The target is a bacterial GNAT family acetyltransferase.

Target sequence: MTDLTIVKNDFCISTDKTKLDIDTIYTFLAKEAYWCLNIPKDRVLVSIENSLCFGVYTGSRQIGFARIISDFSTIAYLGDVFIVKDYRGMGLSKWLMETIMNHPDLQGLRRWILLTGDAHQLYRQFGWKEIADPSLWMELHNKNAYTK

Starting minibinder sequence: NYAEEVVFLFHKMNFYYNKAKEYKAKGNTKKYKRFDRLEKKADKKFRRLSKKGDEVAVFTDSSIYERIEKELQ

This is the structural model for those sequences.
Amino acid sequence: MTDLTIVKNDFCISTDKTKLDIDTIYTFLAKEAYWCLNIPKDRVLVSIENSLCFGVYTGSRQIGFARIISDFSTIAYLGDVFIVKDYRGMGLSKWLMETIMNHPDLQGLRRWILLTGDAHQLYRQFGWKEIADPSLWMELHNKNAYTK
Amino acid sequence: NYAEEVVFLFHKMNFYYNKAKEYKAKGNTKKYKRFDRLEKKADKKFRRLSKKGDEVAVFTDSSIYERIEKELQ
């Protein structure tokens, strides 16, 4: 159980789940994240438990997050990426992506997958592209997973 | 070395922060204030050291928390 910590100036990135501010993550995902509005807190907790998680910190305050679902051998799904509003525009999202893409346990994978409505240019910097052949992809999407 | 000291300080301030939060929730004002003070002291030293240095990366395991707990005894 080895965790990465990277420090750059006053900012830190760490995979140590004991540092995660669950209330910050839950509040953002349930109230602000368009892709999972109204997600129940127990779902957030289970997702964190079963994923590789990156927290972004200034001091002890969590200001960002990313979550990876992966077998560490073939594929990875990147999701729930955010930087809190007051800390955007400082290069932290790019630094977070650099950290994720260089993580030694995530090398050599056949495919990385993400969904984004508004951050395409960030991910293109790291070689991500829109799906080349959508006819090879299928989804089963429950649009009402968290709605009443 | 510098990388290990900086990362240890980061772990230490976060550990004290979590302890302060725990004791505040329990209503233990004496221990809350003790750990709040310890956290602020570690944060100040961390910011002084990290401000002047290069980017560092360190891998750690749970033994780092045992080391922090020993410092408290």

All structures and binding effects described here come from computational prediction, not from measurement.

## Step 1: E55L

Problem: Is the E55L variant a stronger or weaker binder than the parent (the best design so far, here the starting one)?

Solution: Weaker, by prediction, so the parent stays. The binder's loop residue Glu55 lies against target Ile6 and Lys8, and leucine touches both too. Contacts alone do not explain the loss, though a negative charge may be useful beside Lys8.

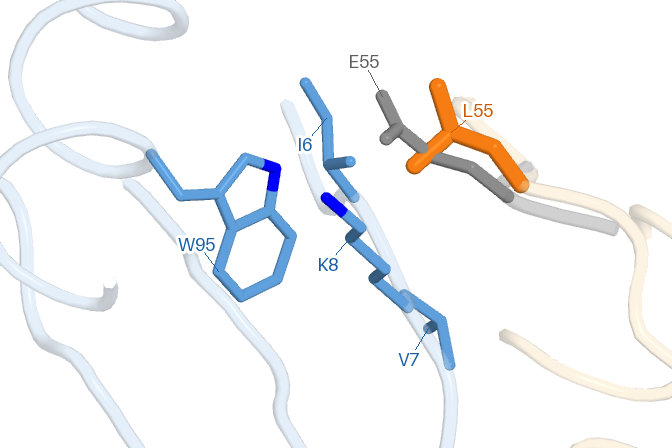
E55L near target Ile6, Lys8 and Trp95, with the old side chain gray, the new one orange and target residues blue. In every panel, a dashed line is a polar contact in that particular model; the description keeps to bonds found in a majority of the models.

## Step 2: E5K/F59R

Problem: With E5K/F59R, is binding tightened or loosened?

Solution: Loosened, the prediction suggests. Binder position 5, in helix 1, makes no lasting target contact either way. On the binder's strand, Phe59 rests against target Thr2, Leu4 and Pro104. Arginine keeps Leu4, hydrogen-bonds to Thr2 and forms a salt bridge with Asp105, but leaves Pro104. Polar bonds may be a poor trade for the ring, although the charge reversal at position 5 could also matter.

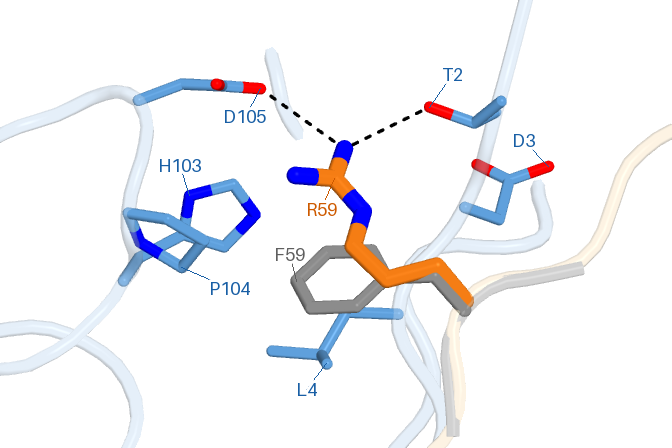
F59R with target Thr2, Leu4, Pro104 and Asp105.

## Step 3: F46L/V58I

Problem: How does F46L/V58I change affinity for the target?

Solution: It is predicted to lower it sharply. In the binder's helix 2, Phe46 covers target Val7 and Cys12, and the shorter leucine holds neither. Binder Ile58 preserves valine's backbone pairing with target Thr5. Small gains elsewhere do not compensate. Lost hydrophobic contact is the likelier cause, but the edits are not separated.

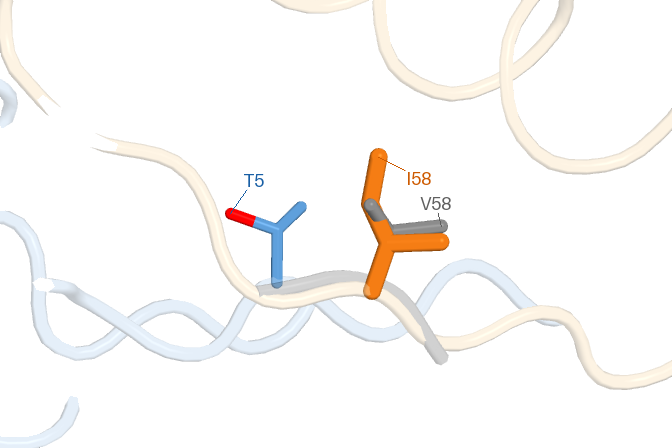
V58I beside target Thr5.

## Step 4: R47L/F59W

Problem: Is R47L/F59W a neutral change as far as binding goes?

Solution: No, it is predicted to be detrimental. Binder Arg47, in helix 2, forms a salt bridge with target Asp10, which uncharged leucine only grazes. Binder Trp59 keeps phenylalanine's partners and adds target Asp3 and His103. The broken salt bridge may outweigh that wider contact.

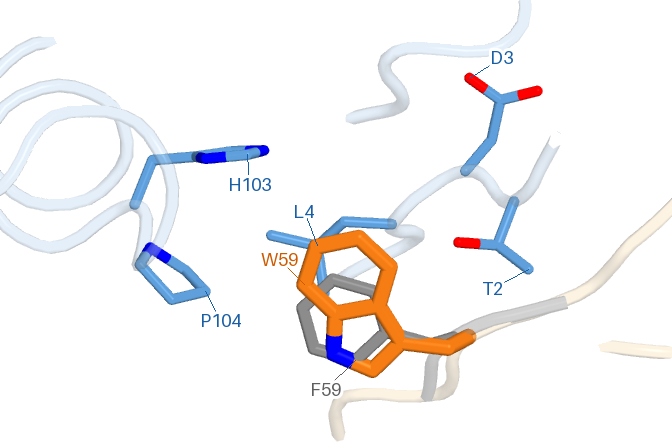
F59W with target Thr2, Asp3, Leu4, His103 and Pro104.

## Step 5: N14Y/R47H

Problem: Is N14Y/R47H a gain, a loss or neutral for binding?

Solution: A predicted loss. In the binder's helix 1, Tyr14 retains asparagine's contact with target Lys19 and also reaches Ser60. Binder His47 touches target Asp10 but, being shorter than arginine and mostly uncharged, makes no salt bridge. Suspicion again falls on position 47, without clearing the tyrosine.

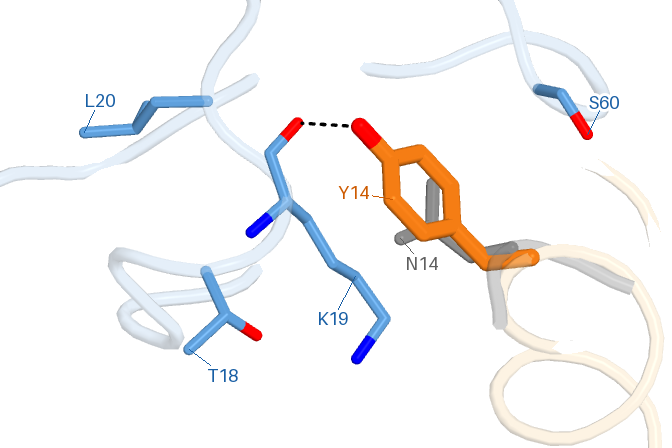
N14Y with target Thr18, Lys19 and Ser60.

## Step 6: R47K/F59G

Problem: Does R47K/F59G make this a better binder?

Solution: No, a far worse one in the model. Binder Lys47 remains positive yet only brushes target Asp10, so charge alone seems insufficient. Binder Gly59 has no side chain to cover target Leu4 and Pro104, and its flexibility may also unsettle the strand. Both edits could contribute.

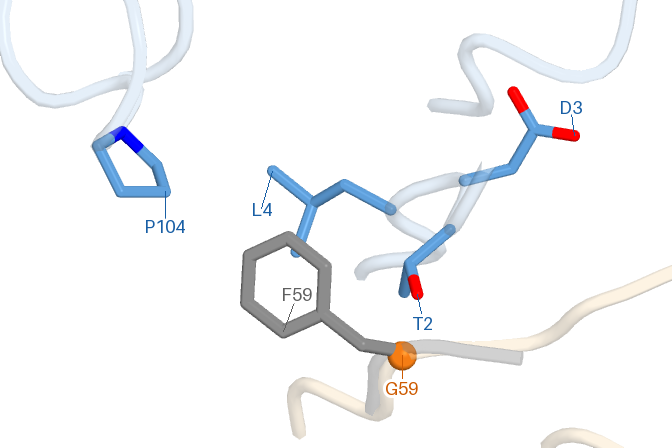
F59G with target Thr2, Leu4 and Pro104.

## Step 7: V58Y

Problem: Does the V58Y variant bind more strongly or more weakly than the parent?

Solution: More weakly, by prediction. Binder position 58 pairs with target Thr5 through its backbone with either residue, and binder Glu55 even gains a hydrogen bond to target Trp95. These contacts leave the loss unexplained; perhaps the bulky ring fits poorly.

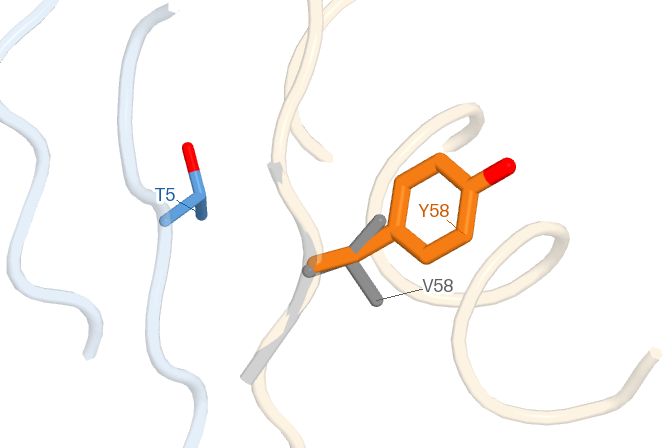
V58Y next to target Thr5.

## Step 8: H11E/E55W

Problem: Does H11E/E55W tighten or loosen binding?

Solution: It loosens it, by the look of the model. In the binder's helix 1, His11 touches target Thr5 and hydrogen-bonds to Lys19. Glutamate hydrogen-bonds to Thr5 and forms a salt bridge with Lys19, but sits near the like-charged Asp16. Binder Trp55 keeps target Lys8 and loses Ile6. Repulsion, lost contact or both may be responsible.

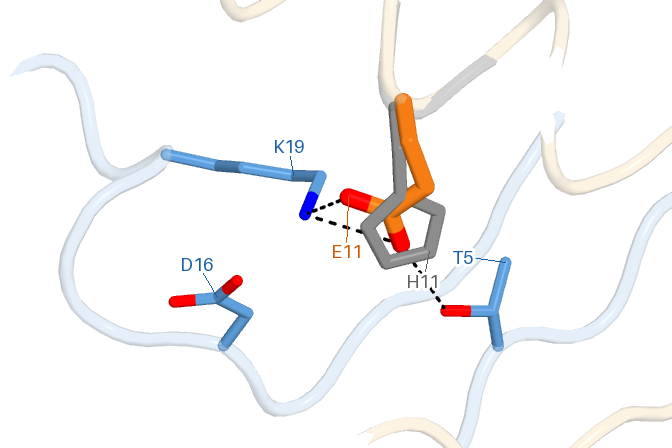
H11E with target Thr5, Asp16 and Lys19.

## Step 9: N18Q/K51R

Problem: What does N18Q/K51R do to affinity?

Solution: It probably raises it, according to the prediction, and this variant becomes the parent. In the binder's helix 1, Gln18 gives up asparagine's hydrogen bond to the backbone of target Thr18, only skimming Thr18 and Lys19. In helix 2, Lys51 has no lasting partner, whereas Arg51 forms a salt bridge with target Asp10. That bridge plausibly drives the gain, though neither edit is tried alone.

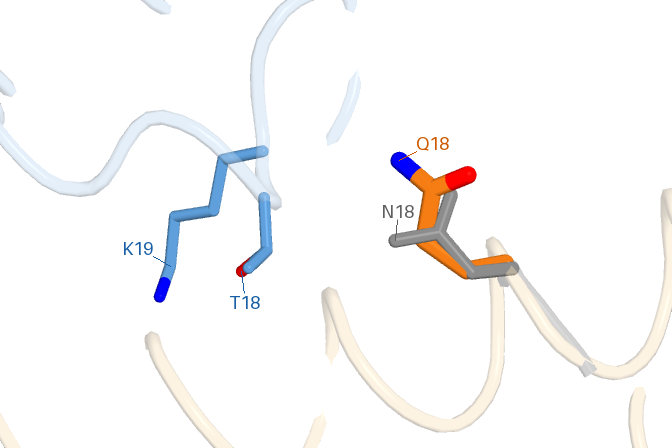
N18Q beside target Thr18 and Lys19.

## Step 10: F59W

Problem: Is F59W on its own neutral for binding?

Solution: Yes, about neutral by prediction, and the parent keeps Phe59. Tryptophan again adds target Asp3 and His103, while binder Ala57 loses target Ile6. Either aromatic ring seems to serve. Although the parent has changed, this points to R47L as the liability in step 4.

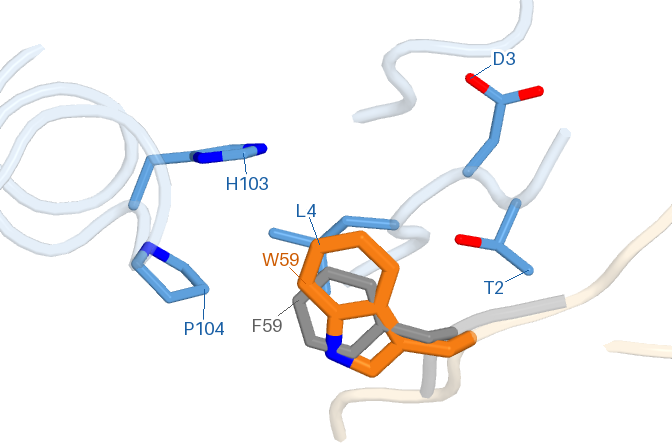
F59W among target Thr2, Asp3, Leu4, His103 and Pro104.

## Step 11: Q18D/E55D

Problem: Does Q18D/E55D count as a gain, a loss or neutral?

Solution: A large predicted loss. Binder Asp18 makes only glancing contact with target Thr18. In this parent, Glu55 touches target Ile6 and Lys8 and hydrogen-bonds to Trp95; the shorter aspartate retains only Lys8. Binder His11 also loses its hydrogen bond to target Lys19. Reach may matter as well as charge at position 55, but the edits are not separated.

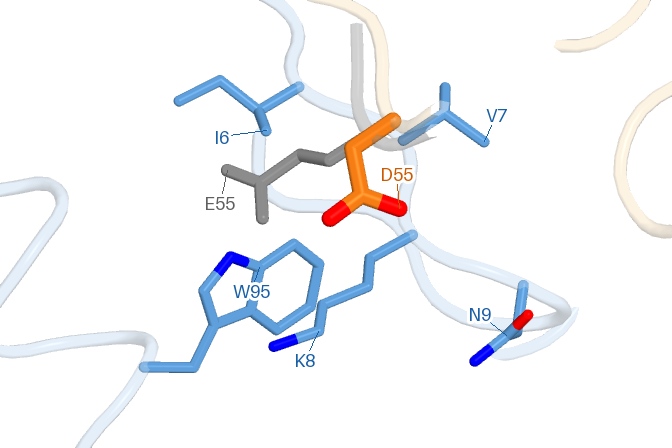
E55D with target Ile6, Lys8 and Trp95.

## Step 12: H11N/N14I

Problem: Does H11N/N14I make for a better binder?

Solution: Yes, it is predicted to, and both edits carry forward. Binder Asn11 preserves histidine's hydrogen bond to target Lys19. Binder Ile14 extends asparagine's contact with Lys19 to target Tyr57 and Ser60, and binder Gln18 now hydrogen-bonds to the backbone of target Thr18. A compact hydrophobic residue may suit the ring of Tyr57 and the carbon chain of Lys19, though credit belongs to the pair.

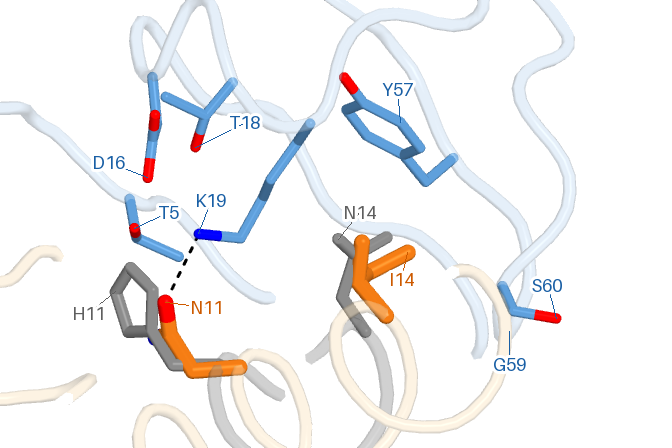
H11N/N14I with target Thr5, Lys19, Tyr57 and Ser60.

## Step 13: V7N

Problem: Is the V7N variant stronger or weaker than the parent?

Solution: Much weaker, by prediction. The binder's Val7, in helix 1, sits against target Thr5. With asparagine, the model cannot place the binder reliably, so no new contacts can be described. Burying a polar amide here may be costly.

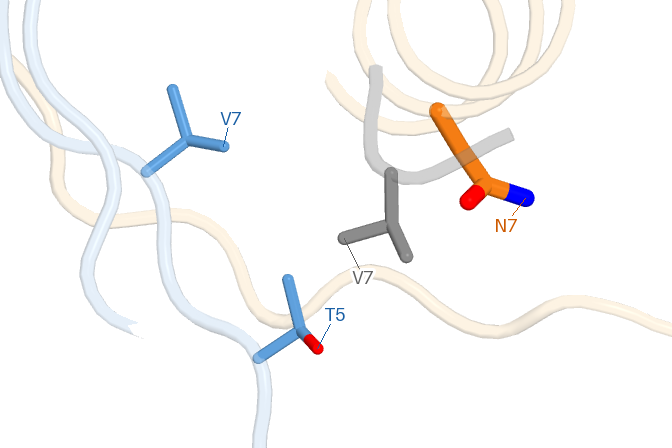
V7N near target Thr5 and Val7.

## Step 14: F10T/D61Y

Problem: With F10T/D61Y, is binding tightened or loosened?

Solution: Greatly loosened, the model suggests. From the binder's helix 1, Phe10 spans target Thr5, Cys12, Ser14, Lys19 and Tyr57; threonine reaches only Cys12. In a binder loop, Tyr61 settles against target Thr2, which aspartate only brushes. New polar contacts appear elsewhere, but binder Arg47 loses its salt bridge and Phe46 leaves target Cys12. Removing the central ring probably disturbs the wider interface, though D61Y may contribute.

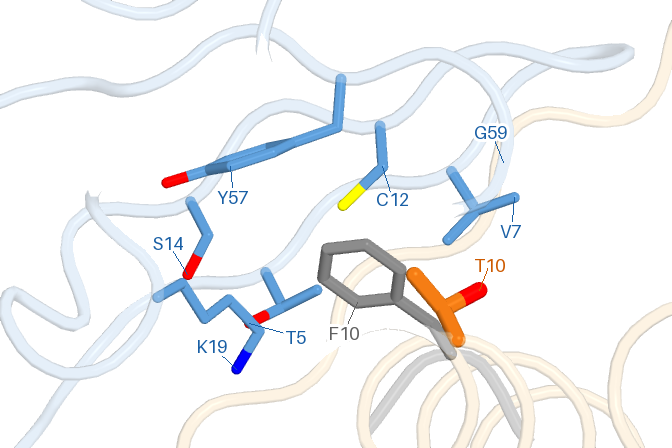
F10T with target Thr5, Cys12, Ser14, Lys19 and Tyr57.

## Step 15: T60Y

Problem: How does T60Y change affinity?

Solution: It is expected to lower it greatly. Binder Thr60 pairs its backbone with target Asp3, and tyrosine does the same, so the contacts offer no explanation. A small, branched side chain may fit this part of the strand better.

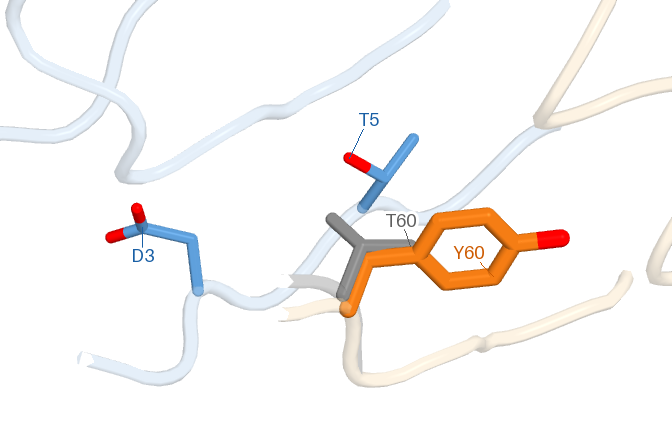
T60Y beside target Asp3 and Thr5.

## Step 16: M13I

Problem: Is M13I a neutral change for binding?

Solution: No, it is predicted to be beneficial, and it joins the parent. In the binder's helix 1, methionine and isoleucine both lie against the target loop at Gly59 and Ser60. The only addition is binder Arg47 nestling against target Asp10. The cause is unclear, but the less flexible isoleucine may give up less freedom on binding.

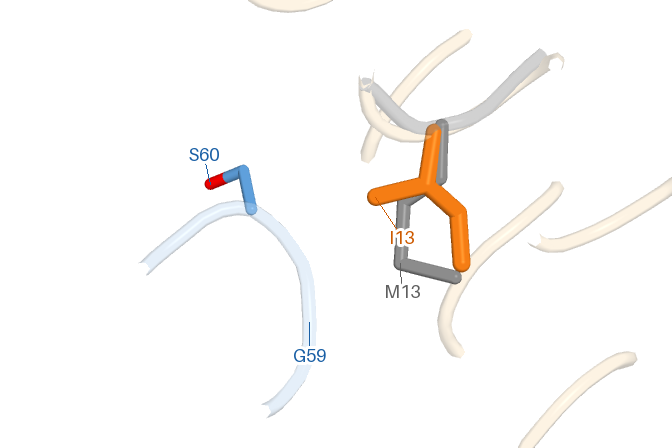
M13I against target Gly59 and Ser60.

## Step 17: N11Q

Problem: Is N11Q a gain, a loss or neutral?

Solution: A predicted loss. Binder Gln11 keeps asparagine's hydrogen bond to target Lys19 and adds one to Thr5. Elsewhere, close contact with target Asp10 passes from binder Arg51 to Phe46. The longer side chain may shift the fit, and an extra hydrogen bond need not repay the cost of shedding water.

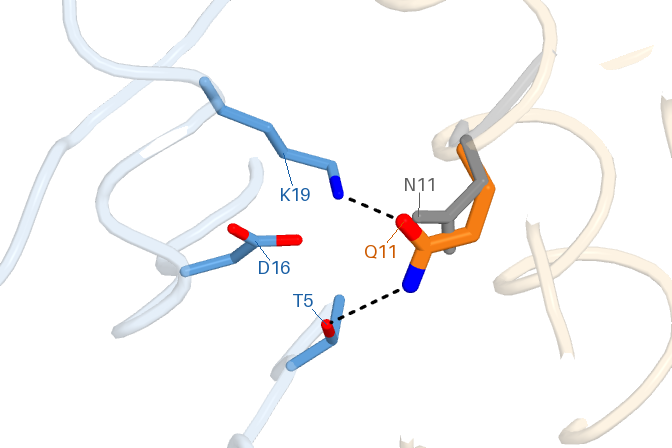
N11Q with target Thr5, Asp16 and Lys19.

## Step 18: E39P

Problem: Does E39P improve the binder?

Solution: No, the model makes it worse. Binder Glu39, in helix 2, hydrogen-bonds to target Ser60, while proline makes no lasting contact. Lacking a backbone NH, proline may also distort the helix.

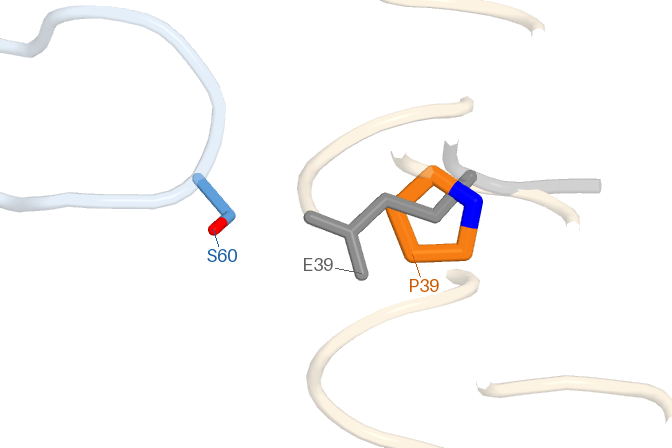
E39P near target Ser60.

## Step 19: V7H

Problem: Is the V7H variant a stronger or weaker binder than the parent?

Solution: Weaker, by prediction, and it is not kept. Histidine at binder position 7 still touches target Thr5, so no contact is visibly lost. Together with the larger penalty for asparagine, this suggests a preference for a small, nonpolar side chain.

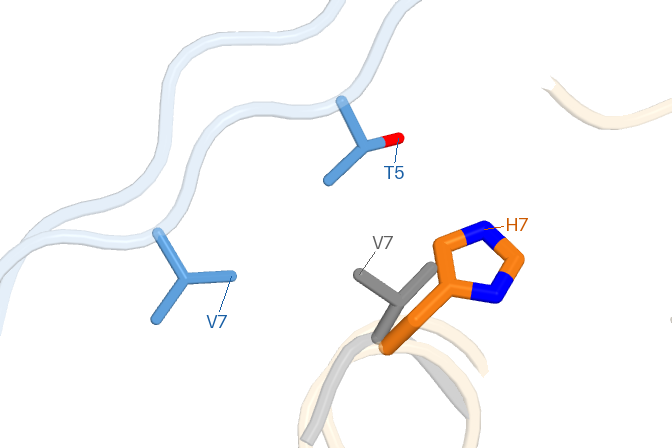
V7H near target Thr5 and Val7.

## What the target wants

The best design comes from step 16 and carries H11N/M13I/N14I/N18Q/K51R. Its interface is confidently modelled, and it is predicted to bind far better than the starting design.

Final sequence: NYAEEVVFLFNKIIFYYQKAKEYKAKGNTKKYKRFDRLEKKADKKFRRLSRKGDEVAVFTDSSIYERIEKELQ

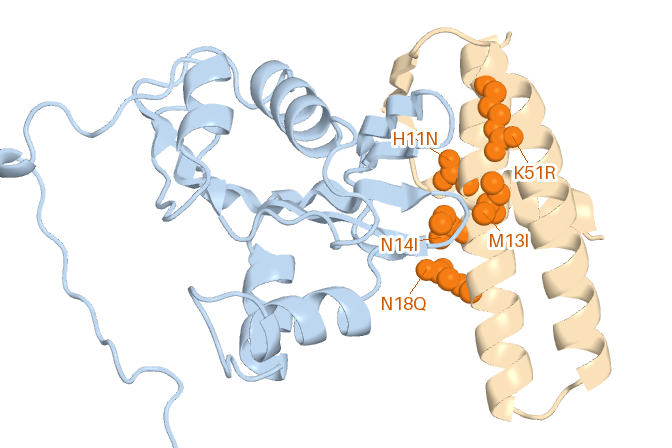
The final complex, with the target pale blue, the binder pale orange and side chains that differ from the start as orange spheres.

The predictions favor a binder strand whose Val56, Val58 and Thr60 pair by backbone with target Val7, Thr5 and Asp3. Around it they favor binder aromatics: Phe10 over the patch around target Cys12 and Tyr57, Phe46 over target Val7 and Cys12, and phenylalanine or tryptophan at position 59 over target Leu4 and Pro104. Compact hydrophobic residues suit binder Val7, Ile13 and Ile14.

Among polar contacts, they favor binder Arg47 and Arg51 at target Asp10, Asn11 at target Lys19, Glu39 at target Ser60, and the full length of Glu55 near target Lys8 and Trp95. Binder Tyr65 also hydrogen-bonds to target Asp16, Thr18 and Lys19, but is never varied.

They disfavor polar residues at binder position 7, glutamine at 11, proline at 39, leucine at 55 and tyrosine at 58 or 60. On the less direct evidence of paired edits, they also argue against shrinking the aromatics or replacing Arg47.